Student: The target is a bacterial hemerythrin-like domain-containing protein: MPEVMTNQWAAQVLAEHEHLRELIADLKTFLEAPRPKIGEKGSHTWSSELSQRLVTLHDELFRHFRFEDEGGMVEELSVAHPRFADRINEVVAEHPQMLKAVRGIMVDALSYSEGEKPEDPQLRRVLAVLDQLAEHERKETDLIQRAEYRDTGAAD

The starting minibinder is: MSKFEEAMRLERALAEGKISLSELKEASERYKEKVEKGEEEPLDPVALIVESQIAKRYGMSGEEVYDLSFDELIELLEKINKELEEEEKR

In silico complex, binder last:
């Protein structure tokens, strides 16, 4: 039984993508700001703020991916656009890998003791994960917008 | 309270001896049941604190620790606690 909520479904996903973009942008801005050195005032606060932002990002991603994985999105998009089915499945298959990557950098951030600073490779890893998330979100948005705004004549 | 703040609170409780490894295992099992029922987020604060302690103790990345099974994590944590007890006796 298909739900009569396709517009609400797509609007919710696109709104969640906008929120995720804002979280990613805020995190990148935080990471690009000057960091306190080990032992300087504020070094403990910086690590705590990084971890808090990553926890928020993880929780939002988990809810978002769960909605996409379990809400019928994949089936609906595959039926409506059969020639895109492989692409839809590839994008959804990225979800576990992305959650693992975000959790990994969260564990890294928690392992930074008070007064320790992350090394440049660790910081680059956080930025790389954020770039992967942004690209994933962009691919999903593109697929959903194609499904949402397809020619109404073709939808007959 | 954020899940990070909750994980830090659990770390302090473990370090202060207010919770044991047996209590951590029981809490993790209860949390896993809630996650399976859809009642909690998959990010278990107990698992997170255990992973961070192991990563820090052995210089592992968070992704390397994530690939360990829960049994492997508990075995490593038991090893860490044993090492800490020996350090306290010196």
């Amino acid at each position: 039984m298909p739900e009569v909520m396709t517009n609400q479904w797509a609007a919710q996903v696109l709104a969640e993508h906008e929120h995720l973009r804002e979280l990613i942008a805020d995190l990148k801005t935080f990471l690009e700001a000057p960091r306190p050195k080990i032992g300087e005032k504020g070094s403990h606060t910086w690590s705590s703020e990084l971890s808090q932002r990553l926890v928020t990002l993880h929780d939002e991603l988990f809810r978002h991916f769960r909605f996409e994985d379990e809400g019928g999105m994949v089936e609906e998009l595959s039926v409506a656009h059969p020639r895109f089915a492989d692409r839809i499945n590839e994008v959804v298959a990225e979800h576990p890998q992305m959650l693992k990557a975000v959790r990994g950098i969260m564990v890294d951030a928690l392992s930074y003791s008070e007064g320790e600073k992350p090394e440049d490779p660790q910081l680059r890893r956080v930025l790389a994960v954020l770039d992967q998330l942004a690209e994933h979100e962009r691919k999903e948005t593109d697929l959903i917008q194609r499904a949402e705004y397809r020619d109404t004549g073709a939808a007959d | 309270m954020s899940k990070f703040e909750e994980a830090m609170r659990l770390e302090r409780a473990l370090a202060e001896g207010k919770i044991s490894l047996s209590e951590l295992k029981e809490a993790s099992e209860r949390y896993k049941e809630k996650v399976e029922k859809g009642e909690e987020e998959p990010l278990d604060p107990v698992a997170l604190i255990v992973e961070s302690q192991i990563a820090k103790r052995y210089g592992m990345s968070g992704e390397e620790v994530y690939d360990l099974s829960f049994d492997e994590l508990i075995e490593l944590l038991e090893k860490i606690n044993k090492e800490l007890e020996e350090e306290e006796k010196r």

All structures and outcomes here are computed predictions, not experimental measurements.

If the binder carried valine in place of Ile49 and histidine in place of Ser52, would binding get stronger?

Tutor: Yes, it is predicted to get much stronger. In the binder's third helix, Ser52 rests against target Leu110. Histidine keeps that contact, reaches target Val107 and hydrogen-bonds to target Ser111, its ring offering both a packing surface and polar atoms. Position 49 has no lasting target contact either way, so histidine is the likelier cause, though the changes come together. Both enter the baseline, the best design so far.

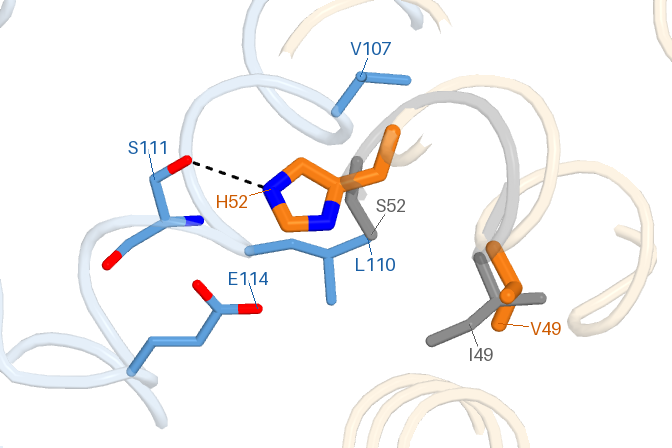
Histidine in place of Ser52 and valine in place of Ile49, with old side chains gray, new ones orange, and target Val107, Leu110 and Ser111 blue. Throughout, dashed lines are the polar contacts of just the one model drawn; a bond that most other predictions lack is treated as absent in the text.

Student: How would you classify the effect of lysine in place of Phe4 and alanine in place of His52?

Tutor: Predicted binding is greatly decreased. In the baseline, Phe4 lies against target Ser51, Ala109 and Leu110. The variant has no reliable bound arrangement, plausibly because it lacks both rings that cover target Leu110.

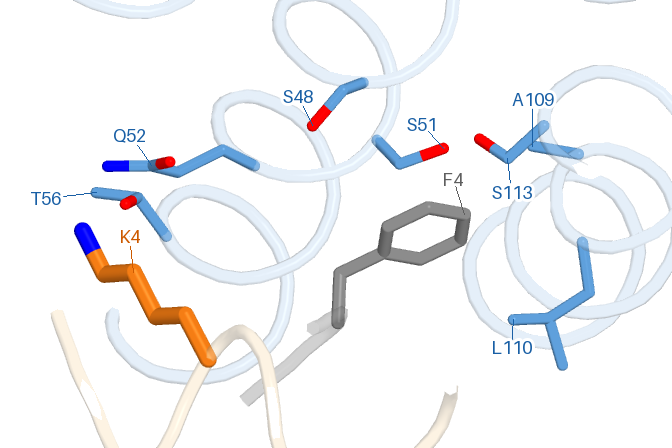
Lysine in place of Phe4, overlaid on the baseline pose, with target Ser51, Ala109 and Leu110.

Student: Is binding preserved with glutamate in place of Met8?

Tutor: No, it is predicted to be reduced. Both side chains touch target Ser113, so the contacts don't explain the loss. A charge may be harder to accommodate there than nonpolar methionine.

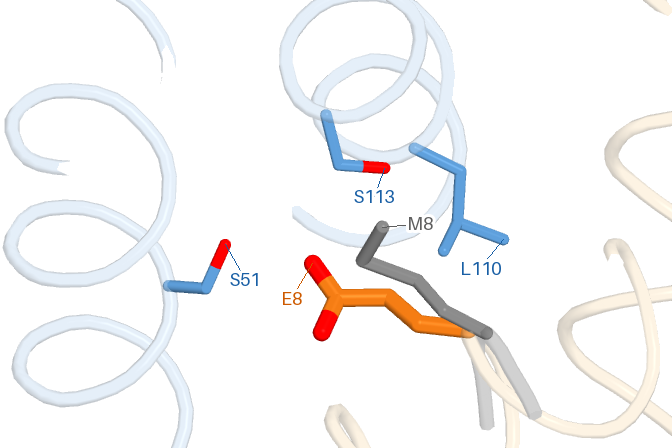
Glutamate in place of Met8, with target Leu110 and Ser113.

Student: Is complex formation favoured by tyrosine in place of Glu51, alanine in place of His52 and aspartate in place of Ser69?

Tutor: It is strongly disfavoured in the prediction. Glu51's salt bridge to target Arg103 and His52's hydrogen bonding to target Ser111 are no longer possible, while Ser69 has no stable contact to lose. The binder cannot be placed with confidence. Both rounds with Ala52 end this way, suggesting that the histidine matters, though neither isolates it.

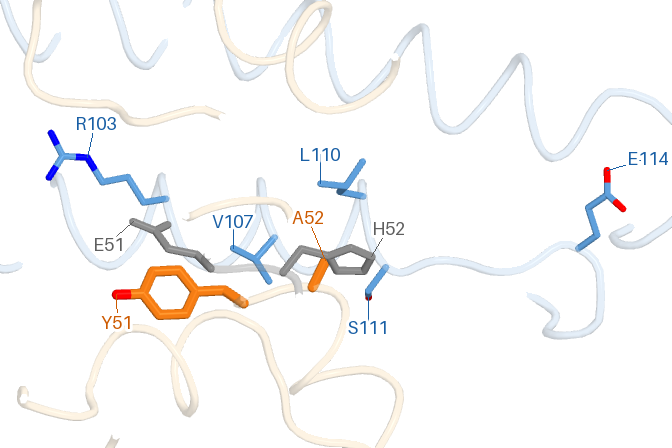
Alanine in place of His52 and tyrosine in place of Glu51, with target Arg103, Val107 and Ser111.

Student: What do tyrosine in place of Ser61, aspartate in place of Glu63 and tryptophan in place of Tyr66 do to the interaction?

Tutor: They are expected to loosen it. Tyr61 reaches target Gln122 and Arg125. However, the shorter Asp63 loses target Lys100 while keeping the salt bridge to Arg125, and Trp66 loses target Arg103. The lost packing may outweigh the gains.

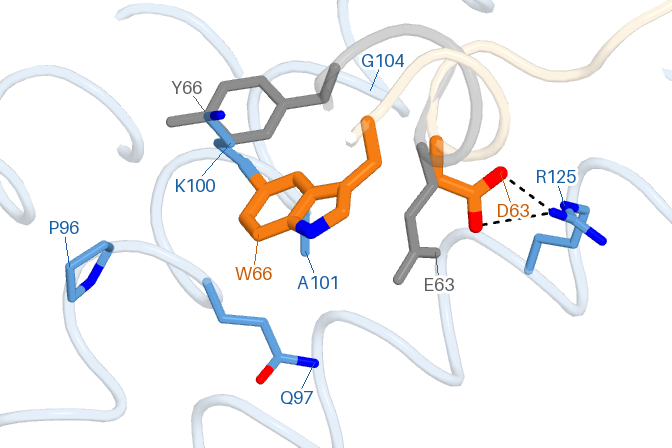
Tryptophan in place of Tyr66 and aspartate in place of Glu63, with target Lys100 and Arg125 and the old binder overlaid on the new pose.

Student: Would glutamine in place of both Phe4 and Glu11, with aspartate in place of Glu51, make the binder better?

Tutor: Probably not; it looks worse in the prediction. Gln4 hydrogen-bonds to the backbone of target Met106, Gln11 hydrogen-bonds to target Glu114, and Asp51 keeps the salt bridge. The new polar contacts may not repay the loss of Phe4's hydrophobic packing against target Ala109 and Leu110.

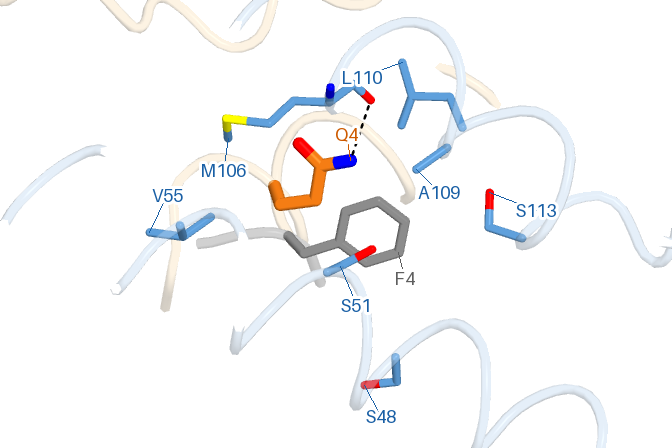
Glutamine in place of Phe4, with target Met106, Ala109 and Leu110.

Student: If the binder carried phenylalanine in place of Leu68, would binding get stronger?

Tutor: Yes, stronger binding is predicted, and Phe68 joins the baseline. Neither side chain at this loop position steadily touches the target, so the contacts offer no explanation. The ring might support the binder's own fold.

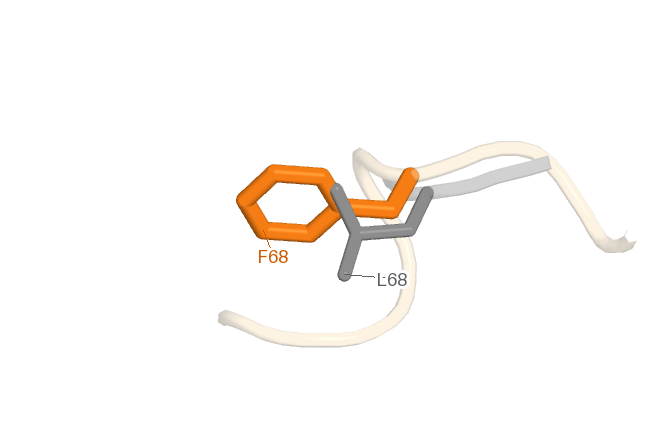
Phenylalanine in place of Leu68, with no target residue near enough to draw.

Student: Classify the effect of tryptophan in place of Glu41, tyrosine in place of Leu43 and glutamate in place of His52.

Tutor: Modelled binding is sharply decreased. From a binder loop, Leu43 nestles among target Val55, His58, Arg103 and Met106, whereas the bulkier tyrosine only grazes the last two. Glu52 loses target Val107 and Ser111, and Trp41 trades a salt bridge with target Arg63 for contact with target Phe62. Any of these could contribute.

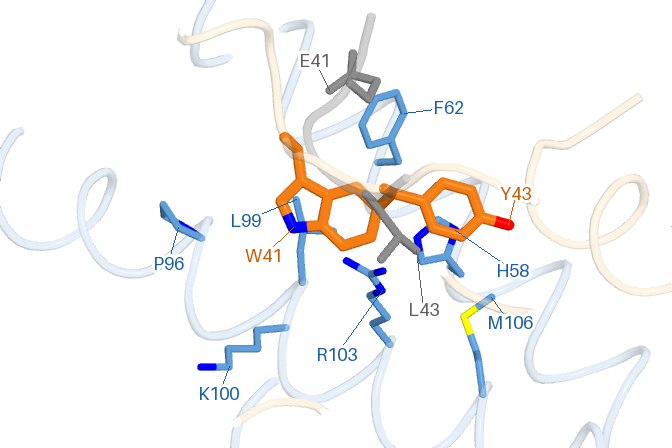
Tyrosine in place of Leu43 and tryptophan in place of Glu41, with target Phe62, Arg103 and Met106 and the old binder overlaid on the new pose.

Student: Is binding preserved with phenylalanine in place of Glu5 and arginine in place of Leu43?

Tutor: No, it is predicted to fall steeply. Position 5 makes no lasting contact before or after. Arg43 gives up most of leucine's packing and brings a positive charge beside target Arg103, which probably repels it.

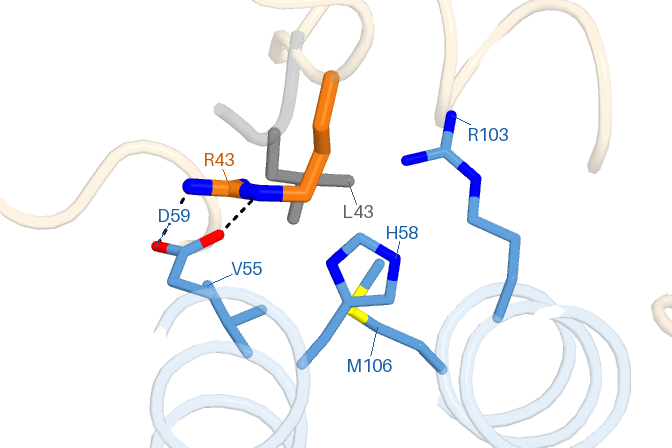
Arginine in place of Leu43, with target Val55, Arg103 and Met106.

Student: Is complex formation favoured by proline in place of Glu41, isoleucine in place of Leu48 and tryptophan in place of Tyr66?

Tutor: It is computed to be heavily disfavoured. Leu48, in the binder's third helix, spans target Met106, Val107 and Leu110. Isoleucine, which branches nearer the backbone, keeps only Leu110. Pro41 loses the salt bridge to target Arg63, while Trp66 retains tyrosine's partners. Shape at position 48 may matter, but it isn't isolated.

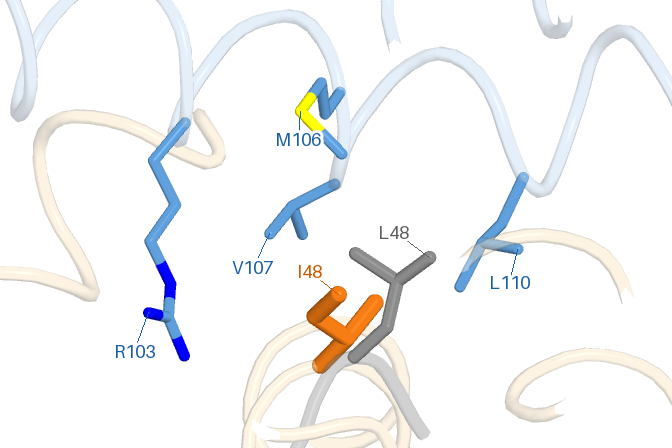
Isoleucine in place of Leu48, with target Met106, Val107 and Leu110.

Student: What does glutamate in place of Met8 do now that the baseline has Phe68?

Tutor: It greatly loosens the predicted interaction. Glu8 adds a hydrogen bond to target Ser113, but binder Pro42 and Leu43 lose their contacts with target Asp59. The charge may shift how the whole binder sits.

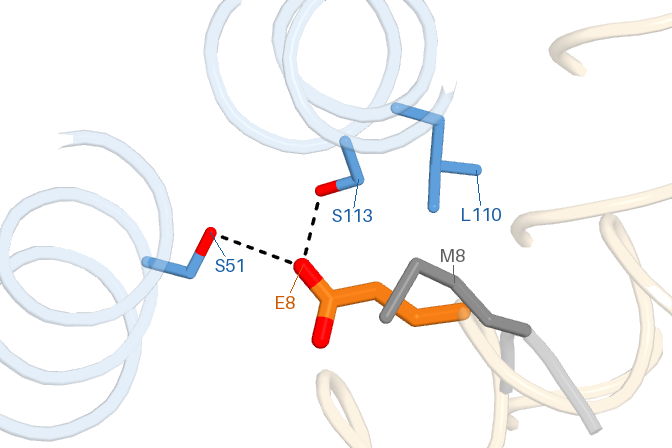
Glutamate in place of Met8, with target Ser51, Leu110 and Ser113.

Student: Would valine in place of Leu48 and tyrosine in place of Glu51 make the binder better?

Tutor: Probably not; predicted binding is worse. The shorter Val48 loses target Met106 and merely brushes Val107 and Leu110, perhaps leaving that hydrophobic patch underfilled. Tyr51 also forfeits the salt bridge to target Arg103.

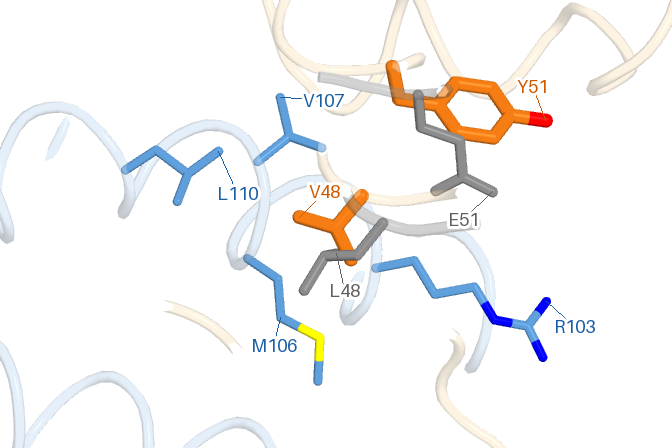
Valine in place of Leu48 and tyrosine in place of Glu51, with target Arg103, Met106, Val107 and Leu110.

Student: With phenylalanine in place of Leu48 and valine in place of Ala55, would binding get stronger?

Tutor: No, it is expected to weaken greatly. Phe48 keeps target Met106 and Val107 but loses Leu110, and position 55 only skims the target either way. Smaller, larger and differently branched replacements all cover less of this patch, suggesting that leucine's shape fits best.

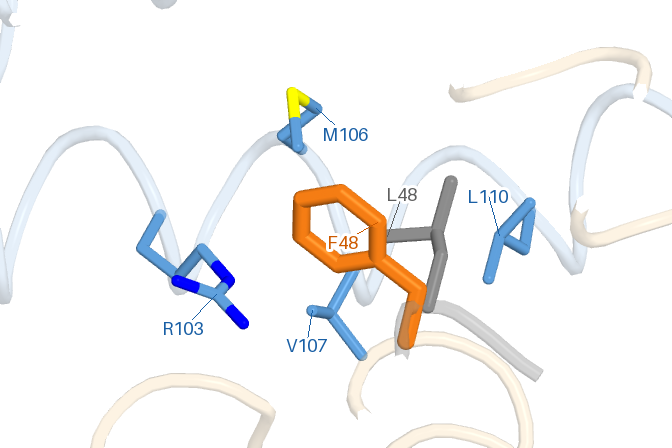
Phenylalanine in place of Leu48, with target Met106, Val107 and Leu110.

Student: Classify the effect of tyrosine in place of Glu41, asparagine in place of Leu43 and tryptophan in place of Glu63.

Tutor: Predicted binding is decreased. Polar Asn43 makes only glancing contacts where leucine packs closely. Tyr41 meets target Phe62 and Trp63 meets target Ile105, but the salt bridges to target Arg63 and Arg125 disappear. The added rings apparently don't compensate.

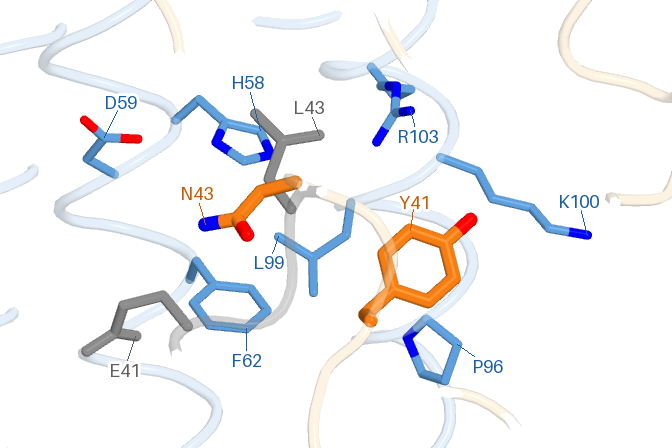
Asparagine in place of Leu43 and tyrosine in place of Glu41, with target His58, Phe62 and Arg103 and the old binder overlaid on the new pose.

Student: Is binding preserved with asparagine in place of Ser2, leucine in place of Glu11 and arginine in place of Glu51?

Tutor: Preserved and improved, the prediction says, so all three enter the baseline. Glu11, in the binder's first helix, sits near the like charge of target Glu114. Leucine removes that pairing and packs against target Leu110 and Glu114, while Asn2 picks up target Val55. Arg51 still touches target Val107 but loses the bridge to Arg103, which therefore seems dispensable here. No single change can take the credit.

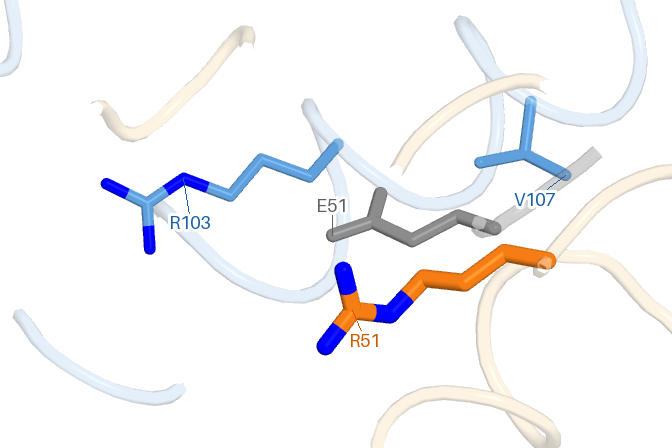
Arginine in place of Glu51, with target Arg103 and Val107.

Student: Is complex formation favoured by asparagine in place of Ala7, methionine in place of Leu43 and glutamine in place of Tyr66?

Tutor: It is strongly disfavoured in the model. Asn7 retains little of alanine's contact with target Leu110, Met43 loses target Val55, and Gln66 lacks tyrosine's contacts with target Gly104 and Val107. Reduced hydrophobic packing is a plausible shared cause.

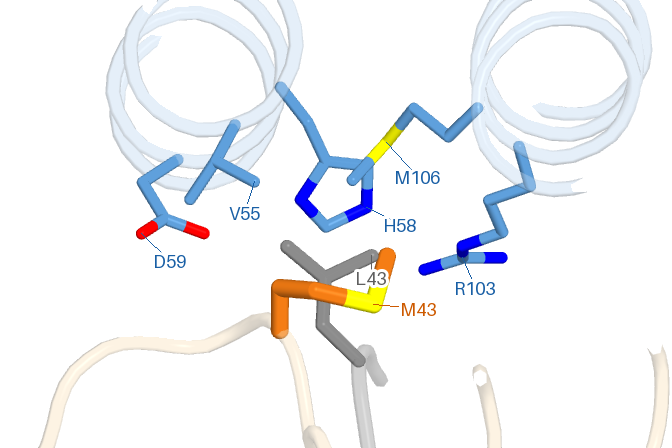
Methionine in place of Leu43, with target Val55, His58 and Met106.

Student: What do tyrosine in place of Phe4 and glutamine in place of Arg57 do to the interaction?

Tutor: They are predicted to loosen it considerably. Tyr4 hydrogen-bonds to target Ser113 but leaves target Met106, Ala109 and Leu110. Position 57 has no stable target contact in either form, so the added hydroxyl may be responsible, drawing the ring off its hydrophobic seat.

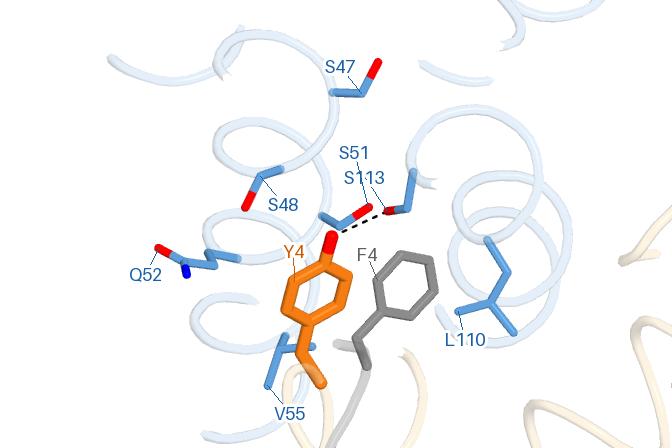
Tyrosine in place of Phe4, with target Val55, Leu110 and Ser113.

Student: Would valine in place of Leu84 make the binder better?

Tutor: Probably not; predicted binding looks essentially unchanged. Neither residue, in the binder's fifth helix, steadily contacts the target. The baseline keeps leucine.

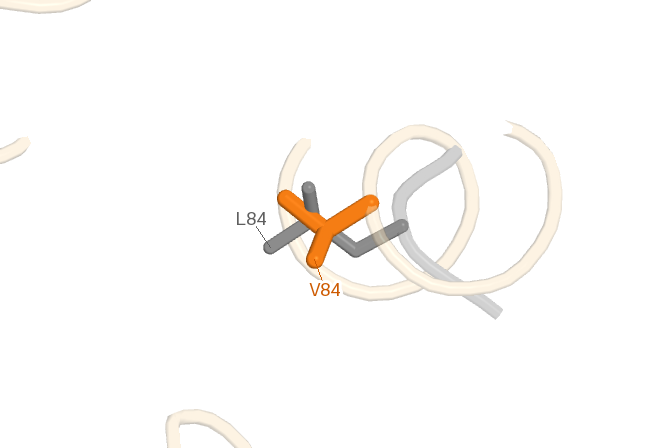
Valine in place of Leu84, with no target residue near enough to draw.

Student: Which design is best overall?

Tutor: The one carrying Asn2, Leu11, Val49, Arg51, His52 and Phe68. It is predicted to be far better than the start, with a confidently modelled interface: MNKFEEAMRLLRALAEGKISLSELKEASERYKEKVEKGEEEPLDPVALVVRHQIAKRYGMSGEEVYDFSFDELIELLEKINKELEEEEKR

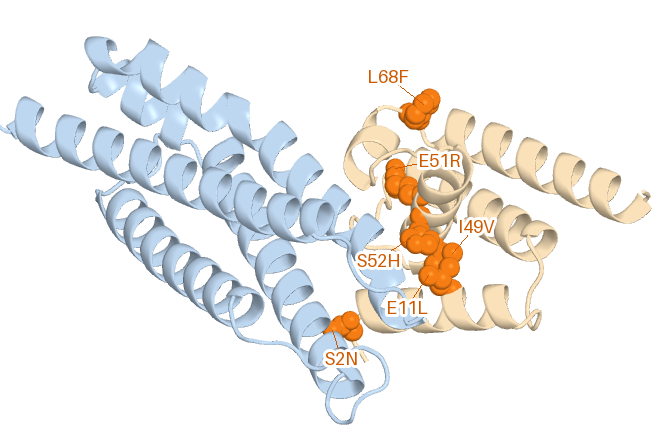
The final complex, with the target pale blue, the binder pale orange and side chains that differ from the start as orange spheres.

Student: What does this target want from a binder?

Tutor: The predictions favour closely fitted hydrophobic cover over target Val55, Met106, Val107 and Leu110. On the binder, that means phenylalanine at 4, leucines at 11, 43 and 48, and tyrosine at 66, plus histidine at 52 to combine packing with a hydrogen bond to target Ser111. Around these, binder Lys56 pairs with target Glu114 and Glu116, binder Glu63 with target Arg125, and binder Asp67 with target Lys100.

They argue against glutamate at binder position 8, polar groups at 4, removing the ring at 52, and swapping Leu43 or Leu48 even for other hydrophobic residues. Apart from position 8, these lessons are inferred from combined changes. The recurring warning is to avoid trading well-fitted packing for an extra hydrogen bond.